# Designing a nanobody against a putative nucleic-acid-binding protein

The target is a putative nucleic-acid-binding protein from Thermoanaerobacteraceae, implicated in transcription termination.

Target sequence: MKTKKVPMRMCLGCQQMKPKKELIRIVRRAKDSGVQVDLTGKVAGRGCYICRNVDCFEKAVKLKRIEKALEIPISEEIYQQLKREVQDEE

Starting nanobody, numbered sequentially along the chain: QVQLQESGGGLVQAGGSLRLSCAASGHTISDIAIGWFRQAPGKEREFVGAIRGYSGYTSYADSVKDRFTISRDNAKNTVYLEMNNLKPEDTAVYYCAAADLGVYRLRRLESYAYWGQGTQVTVSS

Predicted structure:
């Protein structure tokens, strides 16, 4: 019981299991089907995970993995909104 | 597994230019990140710049920003480091390194699992 297991999730970009803390959650909100990055972990809705970098985001969008996971098309407006919120480390 | 081979190093006068190549095999460069690092005598290996293979996003150390440019040729599976306005303090062994697509911290040595053997760049005053 002294060793904690790190929660792991699959990144939709690289399709590798990563510690959840290294990922960002993208969610389709239950309340209005809006799509956002969930920085709090408290947004109710269907979610998916990507690594915190532009490559995993772009690949997940291009291969329609975010669209499939959230069951909503990723319009140009949603894409640009998400792109601003998913930024590489400087 | 990815293998990396640097080339293009040599002796150049201050103010000159040099282009280094990092040829990758065993993995397509569009699915990885490639970083450039350098190590001067008596100093620790330091970050120079990096490129993310899918998007082409680049990041540079402040000391080389505006003088160095990273580019790629996907058909040759090769990443380049174009060094302009070279200074004696740029003298070092230059290494390229590879990390998986999901890497977060491009500037950290620990992020890179595969390394080339390095190529010497010497800038004379």
């Amino acid at each position: 019981m002294k060793t904690k297991k790190v929660p792991m999730r699959m990144c939709l970009g690289c399709q590798q299991m990563k510690p959840k803390k290294e990922l960002i959650r993208i969610v389709r909100r239950a309340k209005d089907s809006g799509v956002q990055v969930d920085l709090t972990g408290k947004v109710a809705g269907r979610g998916c995970y990507i690594c915190r970098n532009v490559d995993c985001f772009e690949k997940a969008v291009k291969l329609k993995r975010i669209e499939k996971a959230l069951e909503i098309p990723i319009s140009e407006e949603i894409y640009q909104q998400l792109k601003r919120e998913v930024q590489d480390e400087e | 597994q990815v293998q990396l081979q640097e080339s293009g190093g040599g002796l150049v006068q201050a103010g000159g230019s040099l282009r280094l190549s990092c040829a990758a095999s065993g993995h397509t460069i569009s699915d990885i990140a490639i970083g450039w690092f350098r190590q001067a005598p008596g100093k620790e290996r330091e970050f120079v710049g990096a490129i993310r293979g899918y998007s082409g996003y680049t990041s540079y150390a402040d000391s080389v920003k505006d003088r160095f440019t990273i580019s790629r040729d996907n058909a040759k599976n090769t990443v380049y480091l174009e060094m302009n306005n070279l200074k004696p303090e740029d003298t070092a062994v230059y290494y390229c390194a590879a990390a998986d697509l999901g890497v977060y911290r491009l500037r950290r040595l620990e992020s890179y699992a595969y390394w080339g053997q390095g190529t010497q760049v010497t800038v004379s005053s």

All structures and binding effects here are computed, so however plausible, they remain unmeasured predictions.

## 1. What does Y54R do to the nanobody?

The substitution is predicted to be very harmful. The binder's Tyr54, in CDR2, lies against Asp55, Glu58 and Lys59 on a target helix, and its backbone hydrogen-bonds to Asp55. With arginine, no reliable complex emerges. Nearby acids might seem to invite a positive charge, but the ring probably matters more. The starting design stays.

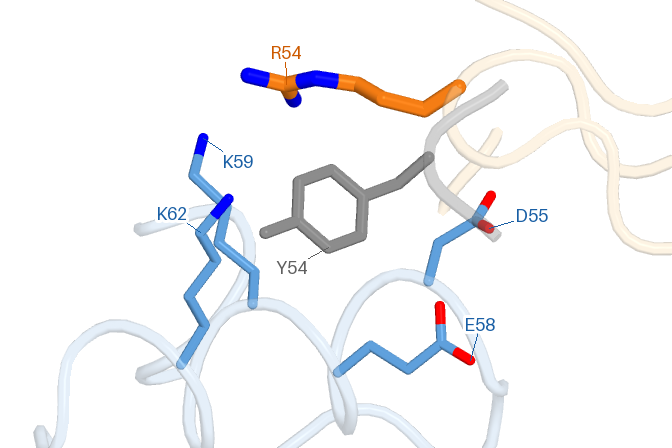
Y54R beside target Asp55, Glu58, Lys59 and Lys62, with the old side chain gray, the new one orange and target residues blue. These views use one predicted model apiece and draw its polar contacts as dashes; the description keeps to bonds found in a majority of the models.

## 2. How does R52L+G53R fare?

Its predicted effect is strongly negative, and it is dropped. In CDR2, the binder's Arg52 touches target Asn53 and Asp55 and forms a salt bridge with Asp88, while Gly53 hydrogen-bonds to Asp55 through its backbone. The mutant has no dependable placement. Either losing the bridge or crowding the glycine's position could be responsible.

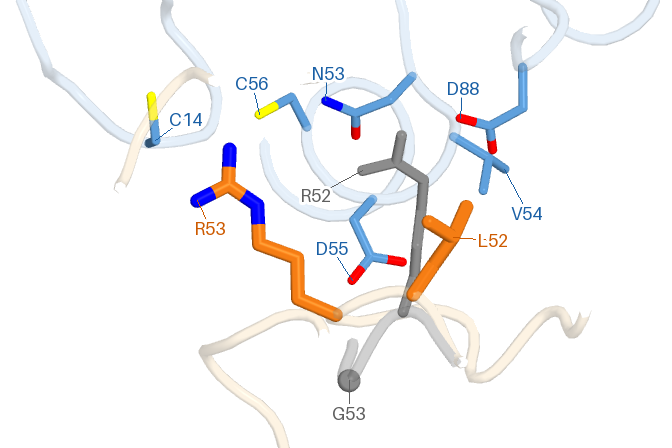
R52L+G53R laid onto the earlier pose, near target Asn53, Asp55 and Asp88.

## 3. What comes of Y54H+D100N?

This pair is predicted to be very harmful and is set aside. Histidine offers the target helix a smaller, more polar ring, while asparagine removes the charge that lets Asp100, in CDR3, pair with Lys18 on a target strand. The mutant's position is uncertain, and neither substitution can be singled out.

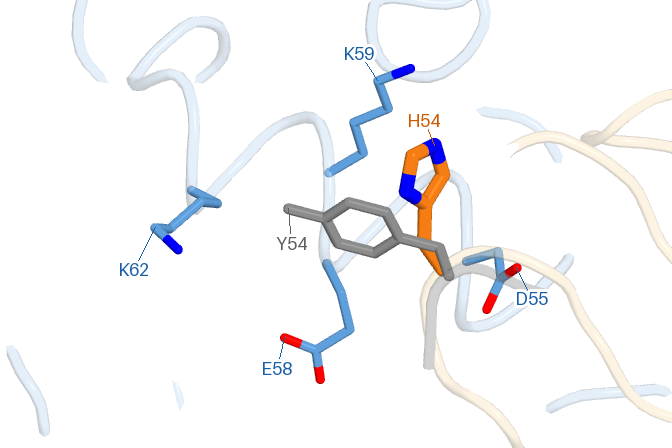
Y54H laid onto the earlier pose, near target Asp55, Glu58, Lys59 and Lys62.

## 4. How does R52F+S55R compare?

The predicted effect is sharply negative, so the starting design remains. Phenylalanine cannot keep the binder's salt bridge to target Asp88. Arginine is also far bulkier than CDR2's Ser55, which nestles against target Val54 and hydrogen-bonds to Asp55. Either change might explain why no convincing complex forms.

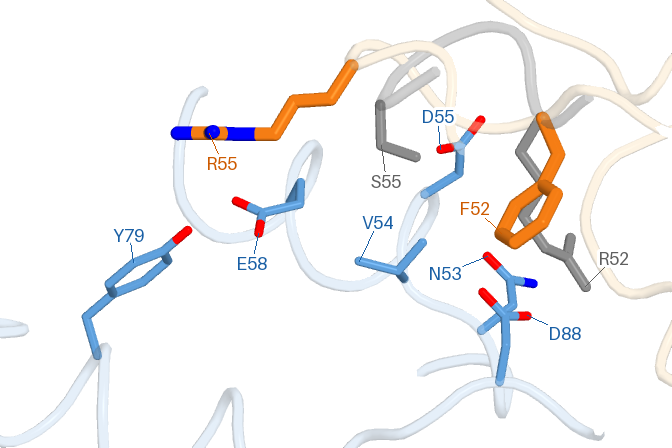
R52F+S55R laid onto the earlier pose, near target Val54, Asp55 and Asp88.

## 5. What happens with D31R?

Predicted to be very harmful, this mutant is discarded. The binder's Asp31, in CDR1, forms a salt bridge with target Lys59, whereas Arg31 finds no lasting partner. Reversing the charge probably turns attraction into repulsion.

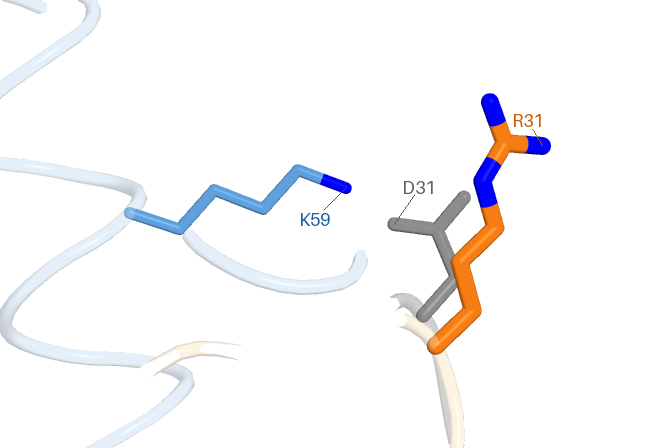
D31R near target Lys59.

## 6. What is the effect of S55T+R107D?

The pair is predicted to be harmless but brings no gain, so it is not kept. The binder's Thr55 preserves serine's hydrogen bonding to target Asp55 and its contact with Val54, and also reaches Glu58. In CDR3, Asp107 gives up arginine's contact with target Glu90, and Arg105 loses its salt bridge to Glu89. The changes may each be minor, or they may cancel.

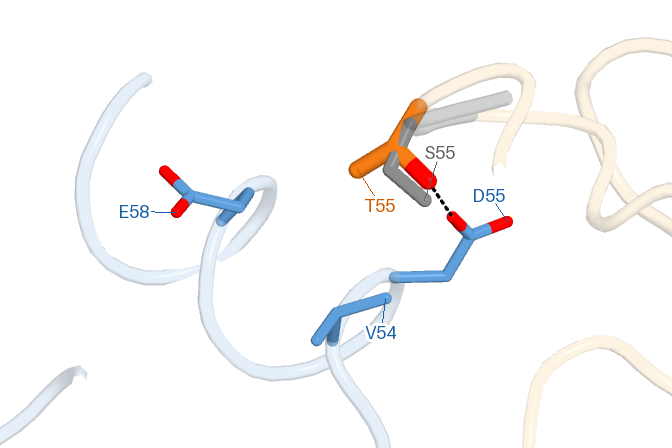
S55T beside target Val54, Asp55 and Glu58.

## 7. What about Y54E?

The predicted effect is strongly negative, and the start is still the best design so far. Glutamate removes the ring that rests on the target helix and brings an acid toward target Asp55 and Glu58. No trustworthy pose results. Since both charges fare badly here, the missing ring is the likely common cause.

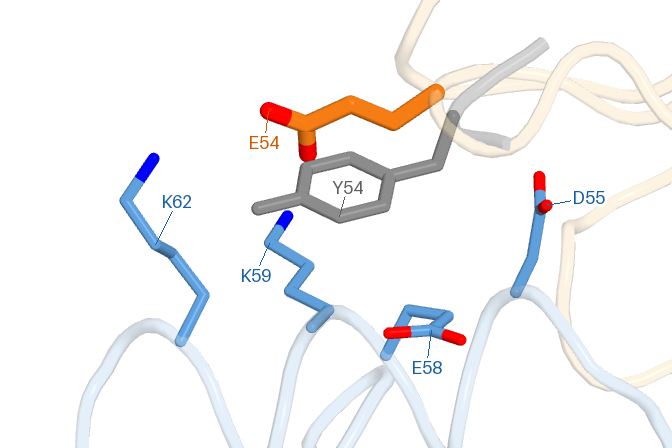
Y54E laid onto the earlier pose, near target Asp55, Glu58, Lys59 and Lys62.

## 8. What does the exchange Y104R+R105Y bring?

It is predicted to be helpful and becomes the best design so far. Before, CDR3's Tyr104 touches target Arg52 and Glu89, and Arg105 forms a salt bridge with Glu89. Afterward, Arg104 lies against the target's Arg52 despite their like charges, and Tyr105 makes no persistent contact. These contacts do not explain the gain, which belongs to the pair.

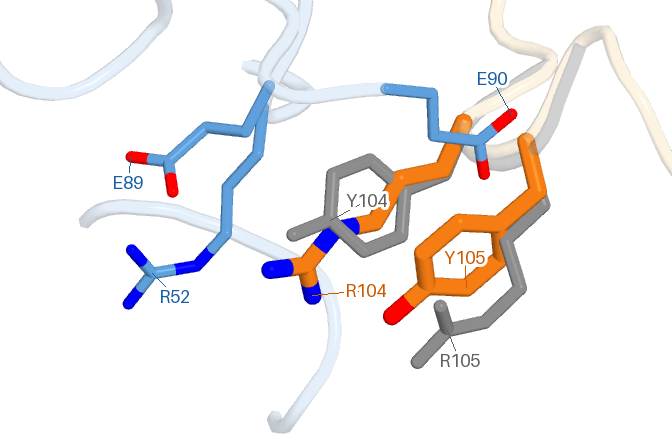
Y104R+R105Y near target Arg52, Glu89 and Glu90.

## 9. How does L101M perform?

Its predicted effect is positive, and it is carried forward. The binder's Leu101, in CDR3, sits against target Cys14, Asp55 and Cys56. Methionine keeps that seat, extends to Lys59 and shows a backbone hydrogen bond to Asn53. A longer, flexible, nonpolar side chain probably fits better between the target's loop and helix.

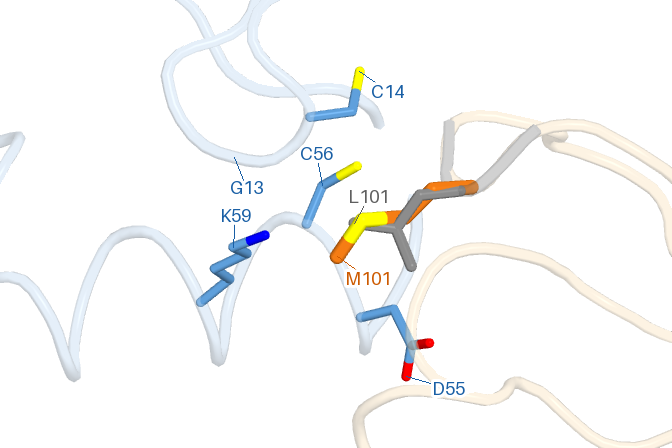
L101M among target Gly13, Cys14, Asp55, Cys56 and Lys59.

## 10. What follows from Y57R+S111N?

The pair is predicted to be helpful, and both substitutions are kept. In CDR2, Tyr57 touches target Val54 and Asp88 and hydrogen-bonds to Glu90, while Arg57 retains only Val54. CDR3 position 111 has no regular target contact before or after.

Contacts shift along the target's acidic tail. The binder's Arg104 and Tyr105 now meet Asp88, and Tyr105 reaches Glu90. Meanwhile the binder's Arg52 stops pressing against Asp88, though their salt bridge survives, and Ser59 and Arg107 lose their bonds to Glu90. The tail may settle better against CDR3, but neither substitution can be credited alone.

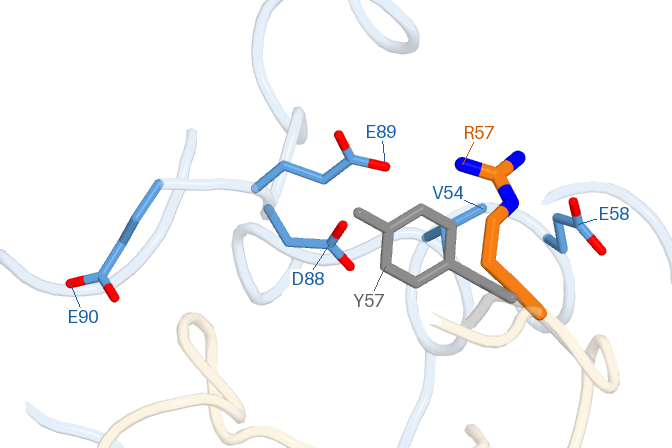
Y57R near target Val54, Glu58, Asp88, Glu89 and Glu90.

## 11. Where does R107Y lead?

It is predicted to be harmful and is left behind. The binder's Arg107 now only grazes target Glu90, whereas tyrosine rests against it and forms a hydrogen bond. However, the binder's Arg52 loses its salt bridge to Asp88, and Arg104 loses its hydrogen bonds to the backbone of target Arg52 and Gln87. The local gain may pull the tail away from more valuable partners.

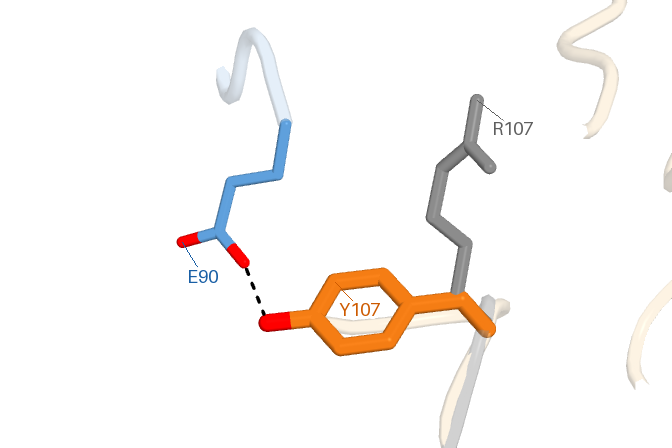
R107Y beside target Glu90.

## 12. What difference does Y54F make?

This substitution is predicted to be harmless, and the best design so far is unchanged. The binder's Phe54 keeps the backbone hydrogen bond to target Asp55, covers the same stretch of helix and also touches Lys62. The hydroxyl appears dispensable, which supports the ring as the useful feature.

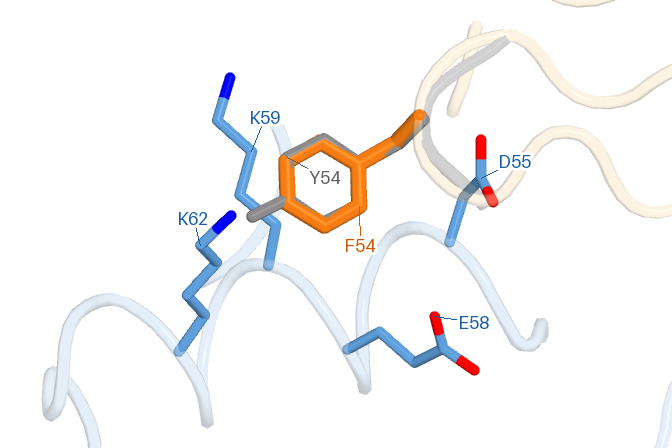
Y54F beside target Asp55, Glu58, Lys59 and Lys62.

## 13. How does V103A+R104Y turn out?

The predicted effect is strongly negative, and the pair is dropped. Valine and alanine at CDR3 position 103 both just brush target Asn53. Tyr104 still touches target Arg52 but lacks arginine's hydrogen bonds to the target backbone and its contact with Asp88.

The binder's Arg52 switches its salt bridge from Asp88 to Glu89, Tyr105 leaves Asp88, and Gly102 loses its hydrogen bond to Asn53. Removing Arg104 is the likelier cause, though this mutant does not isolate it.

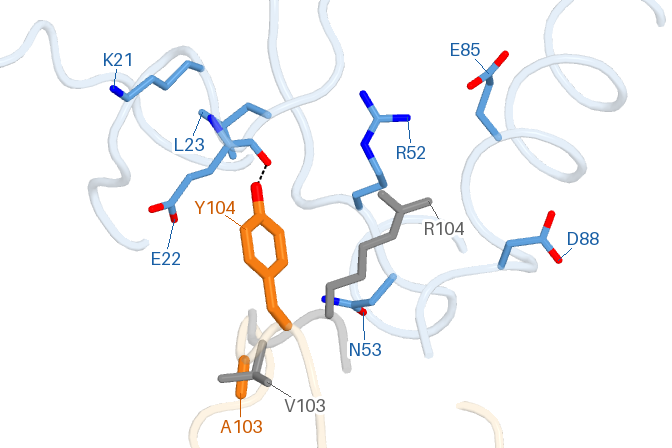
V103A+R104Y near target Arg52, Asn53, Glu85 and Asp88.

## 14. What does D100E change?

It is predicted to be harmless, with no advantage, so the binder keeps Asp100. Both acids form the salt bridge with target Lys18, whose flexible side chain probably accommodates the extra length.

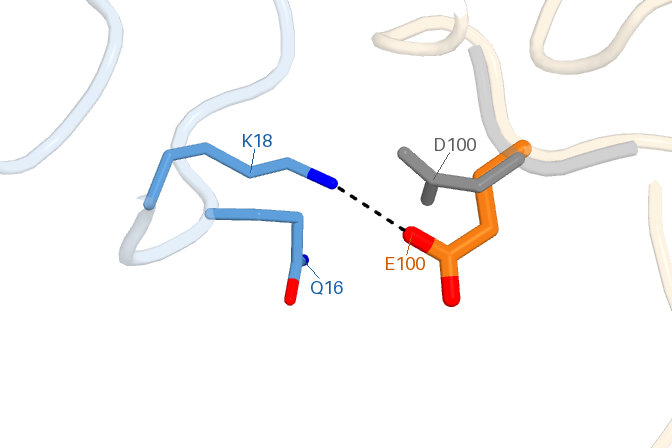
D100E near target Gln16 and Lys18.

## 15. What is the result of R52N+S55A?

The mutant is set aside because the pair is predicted to be very harmful. The binder's Asn52 still touches target Asp55 but loses Asn53 and the salt bridge to Asp88. Ala55 keeps its backbone hydrogen bond and touches target Glu58, yet lacks a hydroxyl for Asp55. Binder Asp100 also parts from Lys18. These combined polar losses probably outweigh the added contacts, including binder Tyr54 reaching Lys62.

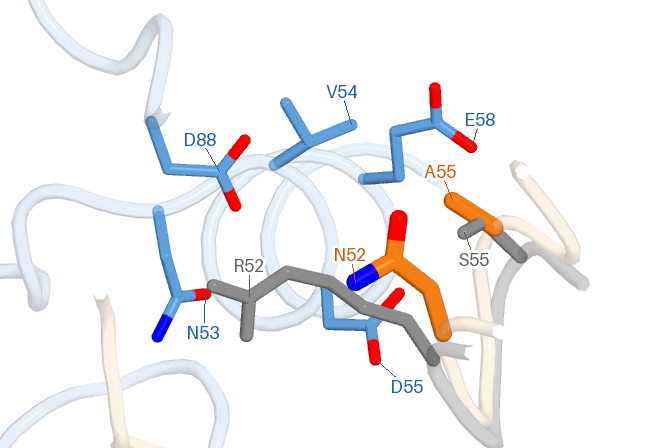
R52N+S55A near target Asn53, Asp55, Glu58 and Asp88.

## 16. How is G102L received?

Its predicted effect is severely negative, so glycine stays. In CDR3, Gly102 hydrogen-bonds through its backbone to target Asn53, and with leucine no credible complex forms. The loop may approach too closely to fit the side chain, or need a bend that glycine adopts more easily.

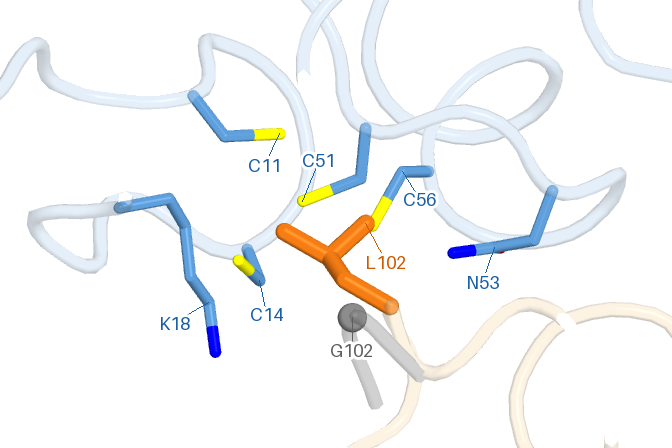
G102L laid onto the earlier pose, near target Cys14, Cys51, Asn53 and Cys56.

## 17. What does Y105R do on its own?

It is predicted to be very harmful and is not retained. The binder's Tyr105 spreads across target Asp88, Glu89 and Glu90. Arginine trades this for a salt bridge to Glu89, while neighboring Arg104 loses Asp88 and its hydrogen bonds to the target backbone. The ring probably holds the tail where Arg104 can engage it.

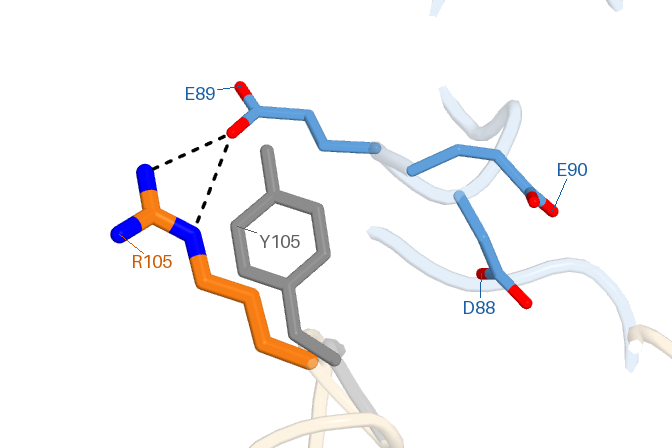
Y105R beside target Asp88, Glu89 and Glu90.

## 18. And what of R104Y+Y105R?

The predicted effect of restoring these starting residues is strongly negative, so the exchange stays. The binder's Tyr104 touches target Arg52 and Glu89 without arginine's hydrogen bonds, and Arg105 touches only Glu89. Binder Arg108 also loses its salt bridge to Glu90, although binder Arg52 regains close contact with Asp88. The order of arginine and tyrosine seems to matter, since the net charge is unchanged.

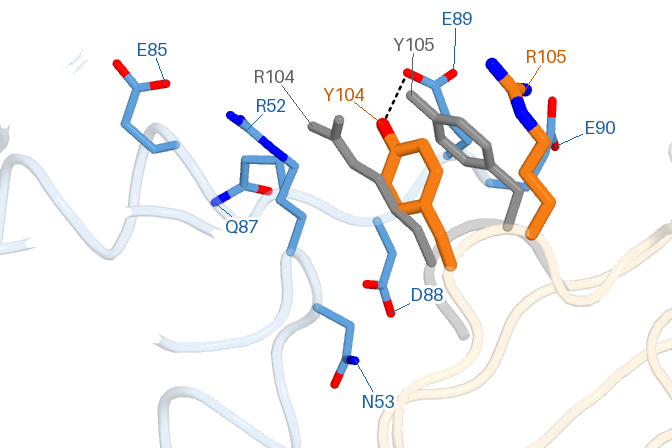
R104Y+Y105R near target Arg52, Gln87, Asp88, Glu89 and Glu90.

## What does this target want from a binder?

The best design overall is mutant 10, carrying Y57R+L101M+Y104R+R105Y+S111N. It is predicted to bind far better than the start, with a confidently modelled interface.

Final sequence: QVQLQESGGGLVQAGGSLRLSCAASGHTISDIAIGWFRQAPGKEREFVGAIRGYSGRTSYADSVKDRFTISRDNAKNTVYLEMNNLKPEDTAVYYCAAADMGVRYLRRLENYAYWGQGTQVTVSS

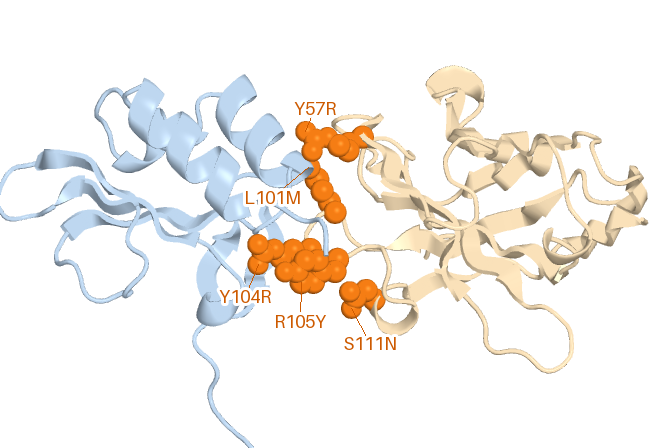
The final complex, with the target pale blue, the binder pale orange and side chains that differ from the start as orange spheres.

Against the target helix, the predictions favor an uncharged aromatic ring at binder position 54, either tyrosine or phenylalanine, and methionine at 101. Around target Asp55, they favor keeping the binder's Gly53 and a small hydroxyl side chain at 55, although these were changed only in pairs. Gly102 suits the close approach to target Asn53, and an acid at 100 suits target Lys18.

At the acidic tail, the predictions favor the binder's Arg52 paired with Asp88 and Arg104 followed by Tyr105, with Arg108 meeting Glu90. Arg57 and Asn111 are supported only together.

The predictions weigh against a charge at binder position 54, arginine at 31 opposite target Lys59, and bulk at 102. They also discourage gaining a bond to the tail, as Tyr107 or Arg105 does, at the expense of the hydrogen bonds made by the binder's Arg104.